The target was a DUF192 domain-containing protein from Actinomycetota.

Target sequence: MGAPQEFEPIWLVSKGNVLASGVRTVTRAQRRRGLMGVAVIEQPLVLQPCNWVHTIGMKATIDVAYVASNNIVIQTATMKPWRVGARIPATALIIEAAAGSFERWNLRVGDEVEVRHVER

Starting binder sequence: QFFTAGSLDDPSDFDALLRILRESRGRLREEAAREGEAPTGALEAFRRSASSPDREIYSPADLLRVVEEADQ

The predicted pose of the binder on its target:
Amino acid sequence: MGAPQEFEPIWLVSKGNVLASGVRTVTRAQRRRGLMGVAVIEQPLVLQPCNWVHTIGMKATIDVAYVASNNIVIQTATMKPWRVGARIPATALIIEAAAGSFERWNLRVGDEVEVRHVER
Amino acid sequence: QFFTAGSLDDPSDFDALLRILRESRGRLREEAAREGEAPTGALEAFRRSASSPDREIYSPADLLRVVEEADQ
Repeated sequence: MGAPQEFEPIWLVSKGNVLASGVRTVTRAQRRRGLMGVAVIEQPLVLQPCNWVHTIGMKATIDVAYVASNNIVIQTATMKPWRVGARIPATALIIEAAAGSFERWNLRVGDEVEVRHVER
Repeated sequence: QFFTAGSLDDPSDFDALLRILRESRGRLREEAAREGEAPTGALEAFRRSASSPDREIYSPADLLRVVEEADQ
């Protein structure tokens, strides 16, 4: 029996600084599941490709960032449970993180953020 | 809890989300009452899946209204 498809390990990088280690979705099923069943968000999750998310059934508030294909953050939001987020067609990927993460990283709308693959 | 991401270009993800909202109607009603939030008027954008220059997040009250109108 083969192992389940793992998330891709990544670093979030902005202006030459590593903001965090995290994971990126590899399959459509992973994008659909997201952080389902996760009570404590310990690392960021990158949903790619993705331009729309929801928090139906969540217990905790999260921060989300919409990032365009040129790696610029075009919008951020704090999402309480039982919400559907804004649709932003220009979005290439979404970063989901524990509430307060973007403030801690000083990551704002207009900043560049890169999702960098971690070599094995 | 979970995050679901879907492409706006895939109608099956929109239909699946609407189905989840319908199944969650009772809970959406409870959350809307607890929060006391009024609908924001984003319903048409949500229903049409059109891009919106407003950066609105749909609240439980908004979502309850979407379900109620879809059932008409």

All structures and binding outcomes here came from computation, and none was measured.

The prediction for G26P, P53G and D54S was stronger binding than the starting design's. None of these binder positions had held a steady contact. Afterwards, P26 still had none, G53 grazed target R87 and P89, and S54 formed a backbone-to-backbone hydrogen bond with target R87. Replacing the rigid proline with glycine may have let the loop settle there. In the binder's second helix, S49 and A50 also gained packing on target W52. This mutant became the reference, the design on which further mutations were made.

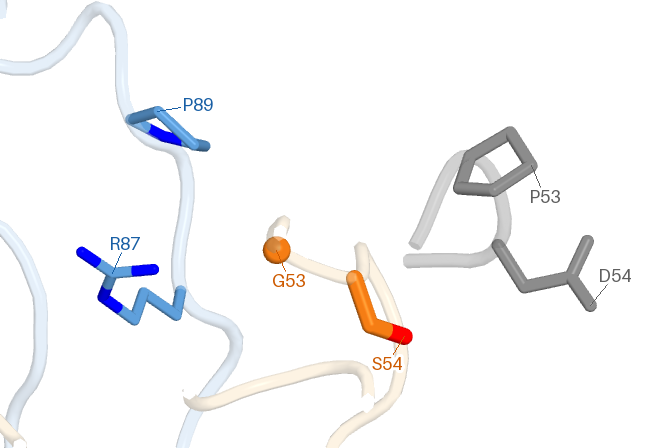
P53G and D54S near target R87 and P89, with old side chains gray, new ones orange and target residues blue. In every panel, a dashed line is a polar contact in that particular model; the description keeps to bonds found in a majority of the models.

Here S49Q with Y58F raised predicted binding. S49 had packed on target W52 and hydrogen-bonded to R87. The longer glutamine lay against target W52, A86 and R87 and bonded to the G85 backbone, so extra reach plausibly helped. Loop residue 58 kept its backbone bond to target V84 but packed less against it. Both mutations were carried forward.

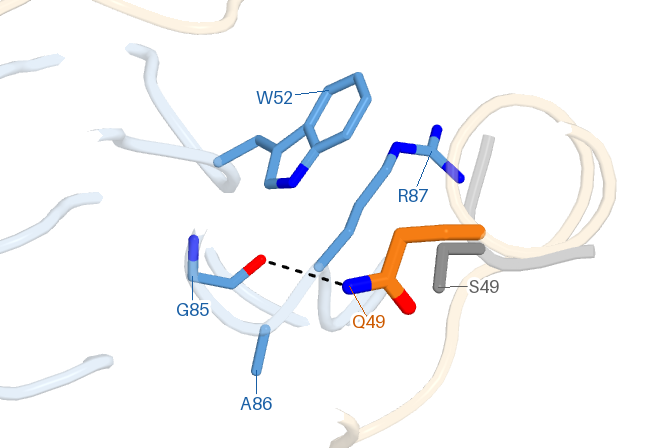
S49Q with target W52, G85, A86 and R87.

With D10T, Q49N and S59D, the binder's modelled hold loosened, and the reference stayed. T10 lost the aspartate's salt bridge to target R28. Asparagine, one carbon shorter than glutamine, still packed on target W52 but gave up packing on A86 and R87, and bonded to the R87 backbone instead of G85. Either loss could have mattered. Residue 59 only skimmed the target in both forms.

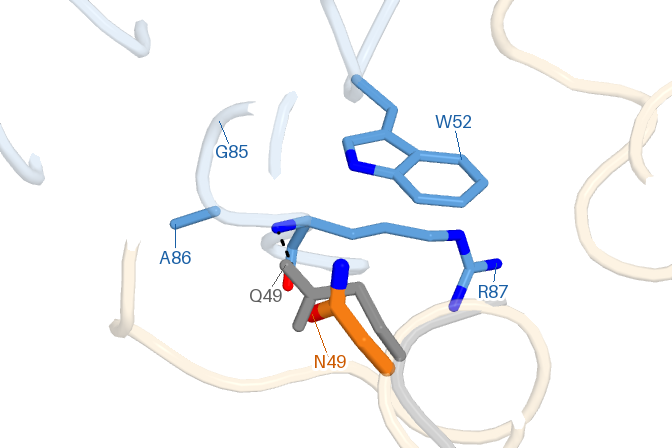
Q49N with target W52, G85, A86 and R87.

For the T4F, S51R and E56K mutant, binding was expected to be stronger than the reference's. Residue 4, in the N-terminal loop, went from brushing target R32 and W52 to H54 to brushing C50 to W52. Residue 51 stayed lightly against target R87, and residue 56 against V84 to A86. These faint contacts did not explain the gain. The mutant became the reference.

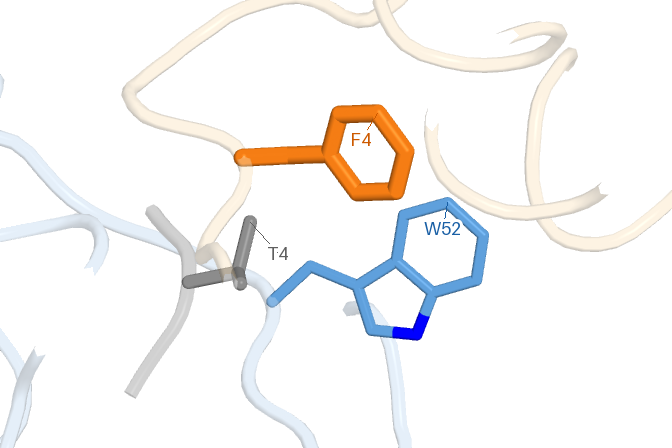
T4F beside target W52.

The model suggested that F2M, F4L and A5V left binding about unchanged. M2 lost the phenylalanine's light contact with target R32 and H54, while L4 packed on H54 and V5 just reached R31. The N-terminal loop seemed to exchange one small contact for another, and the reference was retained.

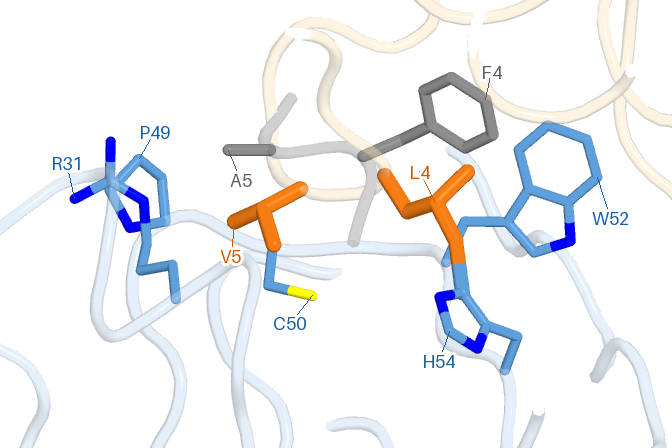
F4L and A5V with target R31, P49, C50, W52 and H54.

F2Y together with P60F lowered computed binding and was dropped. Y2 drifted to glancing contacts with target R33, M36 and I56. P60, in the third helix, had packed on target W82 and R83, but phenylalanine kept only W82. Binder E31 also lost target W82, and binder L63 lost R83, suggesting that the bulky ring disturbed a close fit.

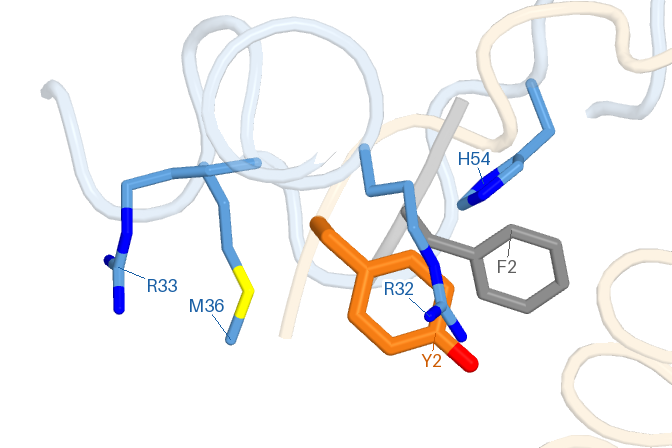
F2Y with target R32, R33, M36 and H54.

With F2M, L17F and F58A, the predicted grip weakened, so the reference stood. M2 again had no steady contact. In the first helix, L17 had packed on target W52, whereas F17 lay on H54, I56 and V84. A58 kept the backbone bond to target V84. Since F2M had been tolerated in another combination, the lost tryptophan contact or the missing ring at 58 seemed likelier causes.

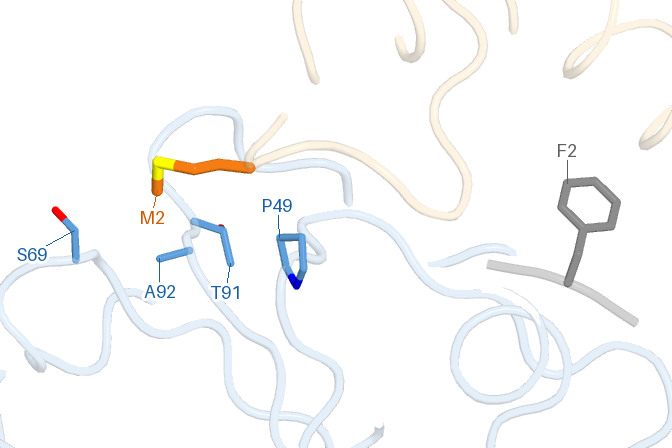
F2M with target P49, S69, T91 and A92.

For Q1M, F3M and R55K, expected binding was on par with the reference's, which was kept. Q1 had packed on target M36; M1 bonded to its backbone and packed on L35 and M58. Residue 3 moved from target R31, R32 and L47 to G34 and E96, keeping V53. K55 still packed on target Q75 but lost the arginine's hydrogen bond to it and its contact with I88. Gains and losses may have cancelled.

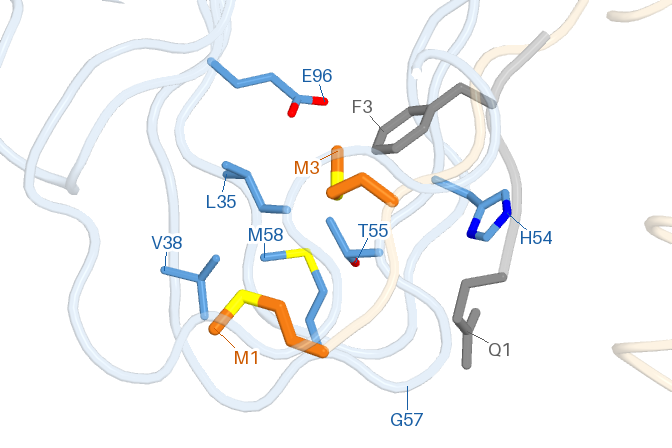
Q1M and F3M with target L35, H54, M58 and E96.

The prediction for F2H, D13W and A50L was much weaker binding. H2 only grazed target P49. W13 traded the aspartate's salt bridge with target R28 for packing on W52, while L50 lost the alanine's close fit on that tryptophan. Binder F46 and Q49 lost it too, and Q49's bond to target G85 broke. The larger side chains probably crowded out the second helix. The mutant was discarded.

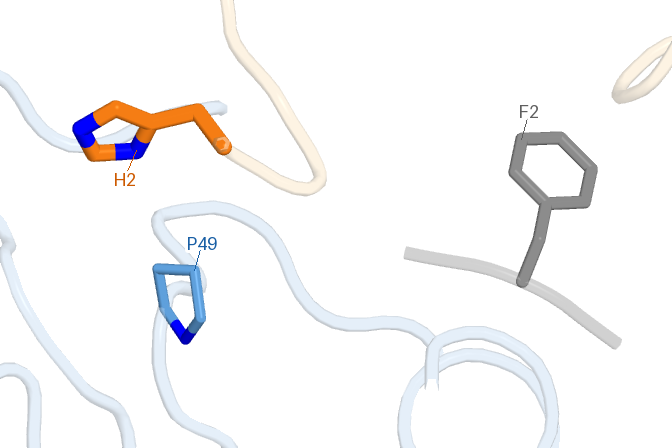
F2H beside target P49.

Here L21T, E35K and R55A reduced predicted binding, and none was kept. Each removed an interaction. The smaller, polar T21 hardly reached target I56, where leucine had packed. K35 could not replace the glutamate's salt bridge with the positively charged target R83. A55 lost the arginine's contacts with target Q75 and I88 and only brushed A86.

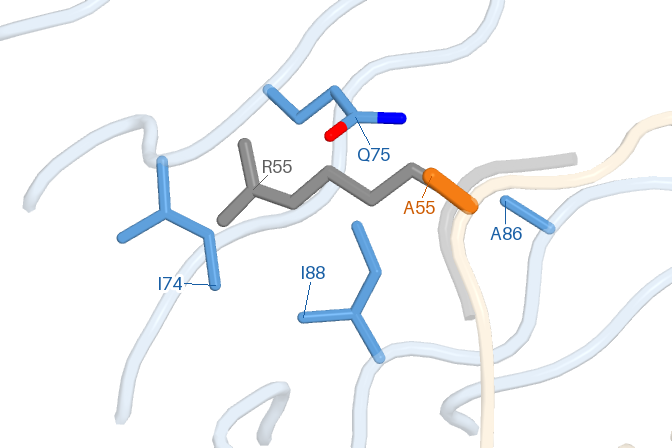
R55A with target I74, Q75, A86 and I88.

With Q1L, F2W and F58A, the modelled hold slackened, leaving the reference in place. L1 lost packing on target M36, although W2 found target M58 and I62. A58 again preserved the backbone bond to target V84, but binder R55 came away from Q75 and I88. Both mutants containing F58A fared worse, hinting that the ring supported this loop, though it was never tested alone.

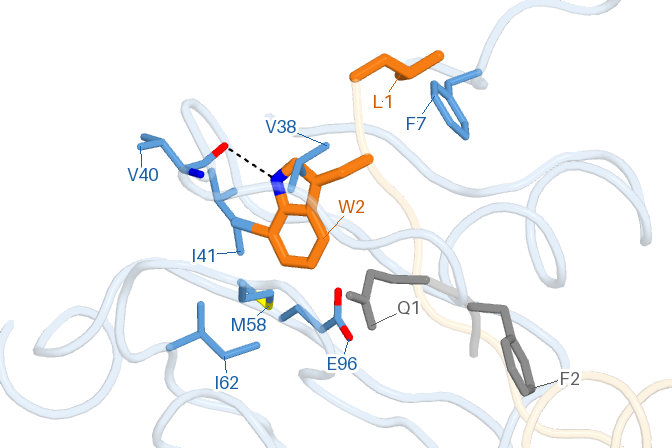
Q1L and F2W with target V38, M58, I62 and E96.

For F58L with P60K, binding was expected to be far weaker than the reference's. L58 kept the backbone bond and packed on target V84. K60 still lay on target W82, but put a positive charge next to R83, where proline had packed. The binder shifted, with E31 leaving target W82 and R55 losing its packing on Q75. Charge repulsion was a plausible contributor, and both mutations were dropped.

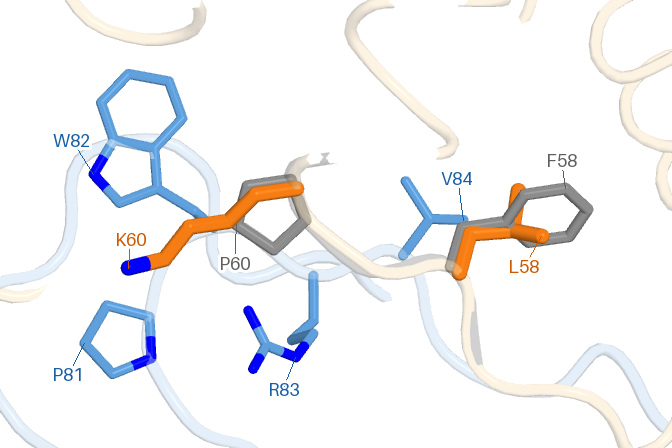
F58L and P60K with target P81, W82, R83 and V84.

The model indicated that F3L, F4Q and L63M weakened binding. F3 had packed on target R31, R32, L47 and V53, whereas leucine merely skimmed I56 and G57. Q4 gained packing on target R32 and a backbone hydrogen bond with H54. M63, in the third helix, added target I56 to the leucine's R83 and V84 contacts. The pose moved, and these additions apparently did not compensate. The reference was unchanged.

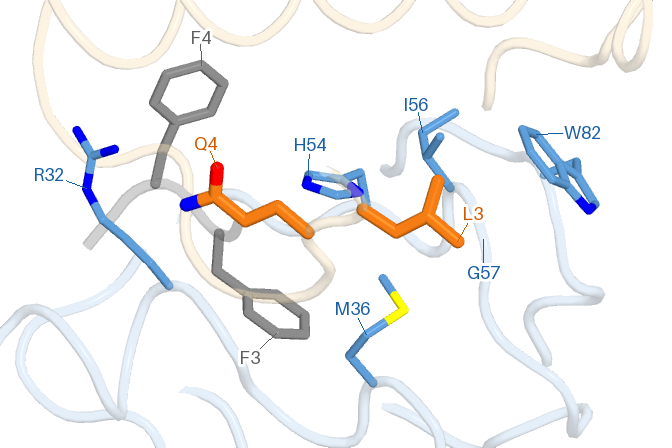
F3L and F4Q with target R32, H54, I56 and G57.

Q1N, F2N and S54A kept computed binding steady and were not adopted. Packing on target M36 passed from binder residue 1 to residue 2. A54 made the same backbone bond to target R87 as serine, so the hydroxyl appeared dispensable.

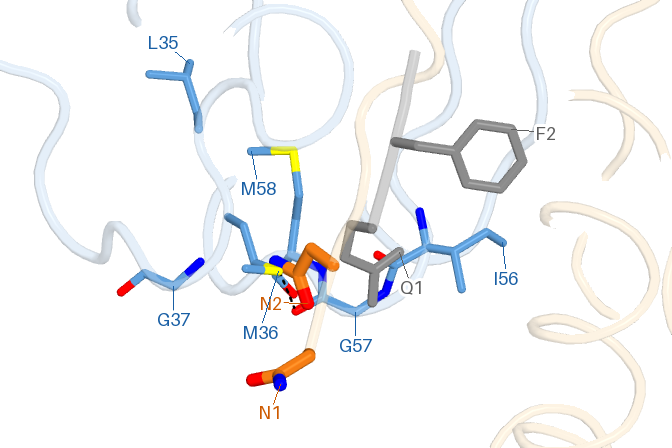
Q1N and F2N with target L35, M36, I56 and M58.

With F46K and P60N, the predicted hold loosened sharply, and the binder could no longer be placed reliably. F46, in the second helix, had packed on target W52 and V84, and P60 on W82 and R83. Making both positions polar probably removed two nonpolar anchors at once, but there were no trustworthy new contacts to examine. The reference stayed.

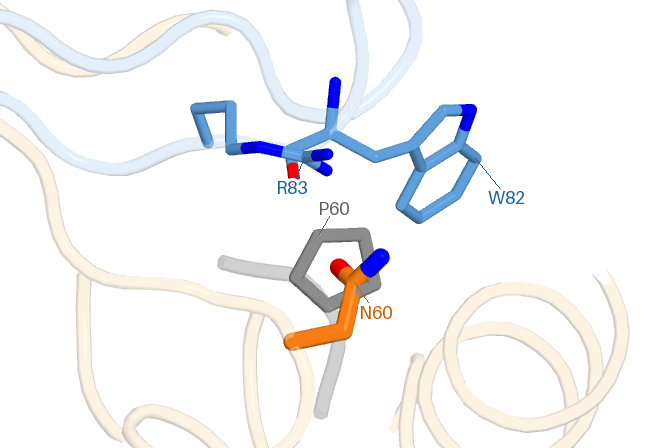
P60N with target W82 and R83.

For L8N, R27E and F46S, expected binding fell far below the reference's. Loop residue 8 left target W52 for R87, and the small, polar S46 made no steady contact. E27 still packed on target W82, as arginine had. Stripping two hydrophobic side chains from target W52 was the likeliest cause, and the mutant was set aside.

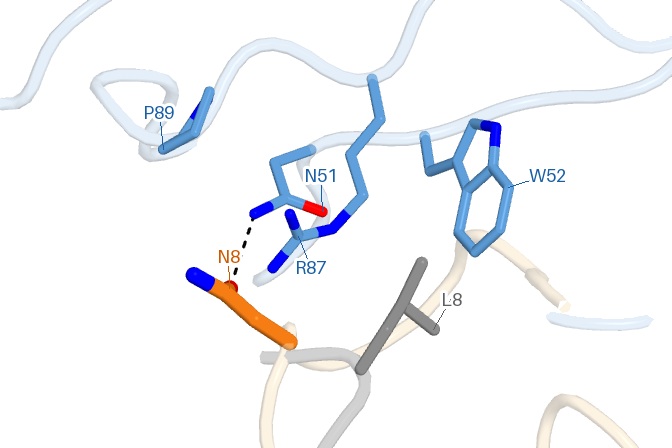
L8N with target N51, W52, R87 and P89.

The prediction for D9E, A16R and F46L was stronger binding. Residue 9 made no steady contact in either form. Unlike the alanine it replaced, R16 approached target R28 and R32, an unpromising meeting of like charges. L46 lost target V84 but still packed on W52, and binder I20 gained packing on target I56. Leucine apparently preserved the nonpolar character that lysine and serine lacked, although the contacts did not clearly account for an improvement. All three mutations were kept.

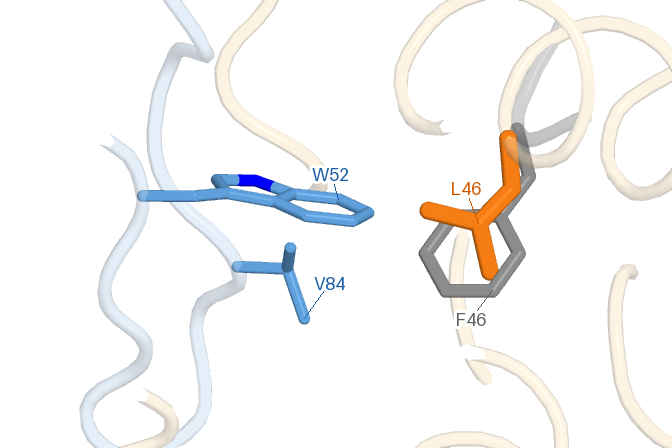
F46L with target W52 and V84.

That mutant was the best overall, with a confidently modelled interface and far stronger predicted binding than the start. It carried T4F, D9E, A16R, G26P, F46L, S49Q, S51R, P53G, D54S, E56K and Y58F.

Final binder sequence: QFFFAGSLEDPSDFDRLLRILRESRPRLREEAAREGEAPTGALEALRRQARSGSRKIFSPADLLRVVEEADQ

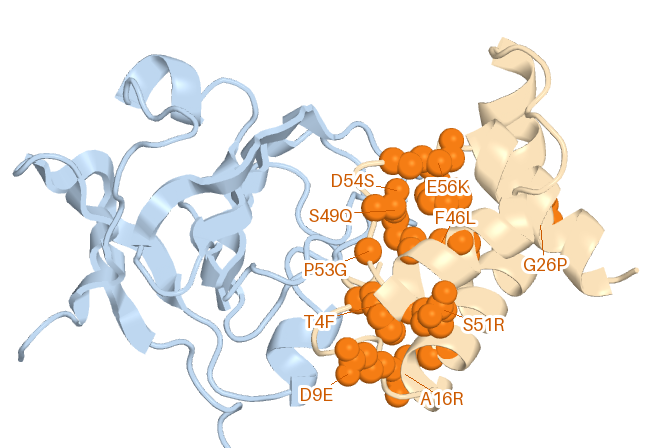
The final complex, with the target pale blue, the binder pale orange and side chains that differ from the start as orange spheres.

Because mutations always came in groups, preferences at single positions remained inferences. The predictions favored surrounding target W52 with nonpolar binder side chains: F4, L8, L17, leucine or phenylalanine at 46, and a small alanine at 50. Glutamine at 49 joined them while reaching the target G85 backbone. At target W82 and R83, they favored P60, supported by binder R27, E31 and L63, while binder I20 and L21 covered target I56.

The favored polar contacts were backbone bonds from binder 54 and 58 to target R87 and V84, and salt bridges from binder D13 and E35 to target R28 and R83. A long basic residue suited 55, beside target Q75, and phenylalanine was retained at 58. The N-terminal residues changed partners readily and offered little firm guidance. The predictions argued against polar residues at 46, extra bulk at 13 and 50 together, replacing P60, and lysine facing target R83.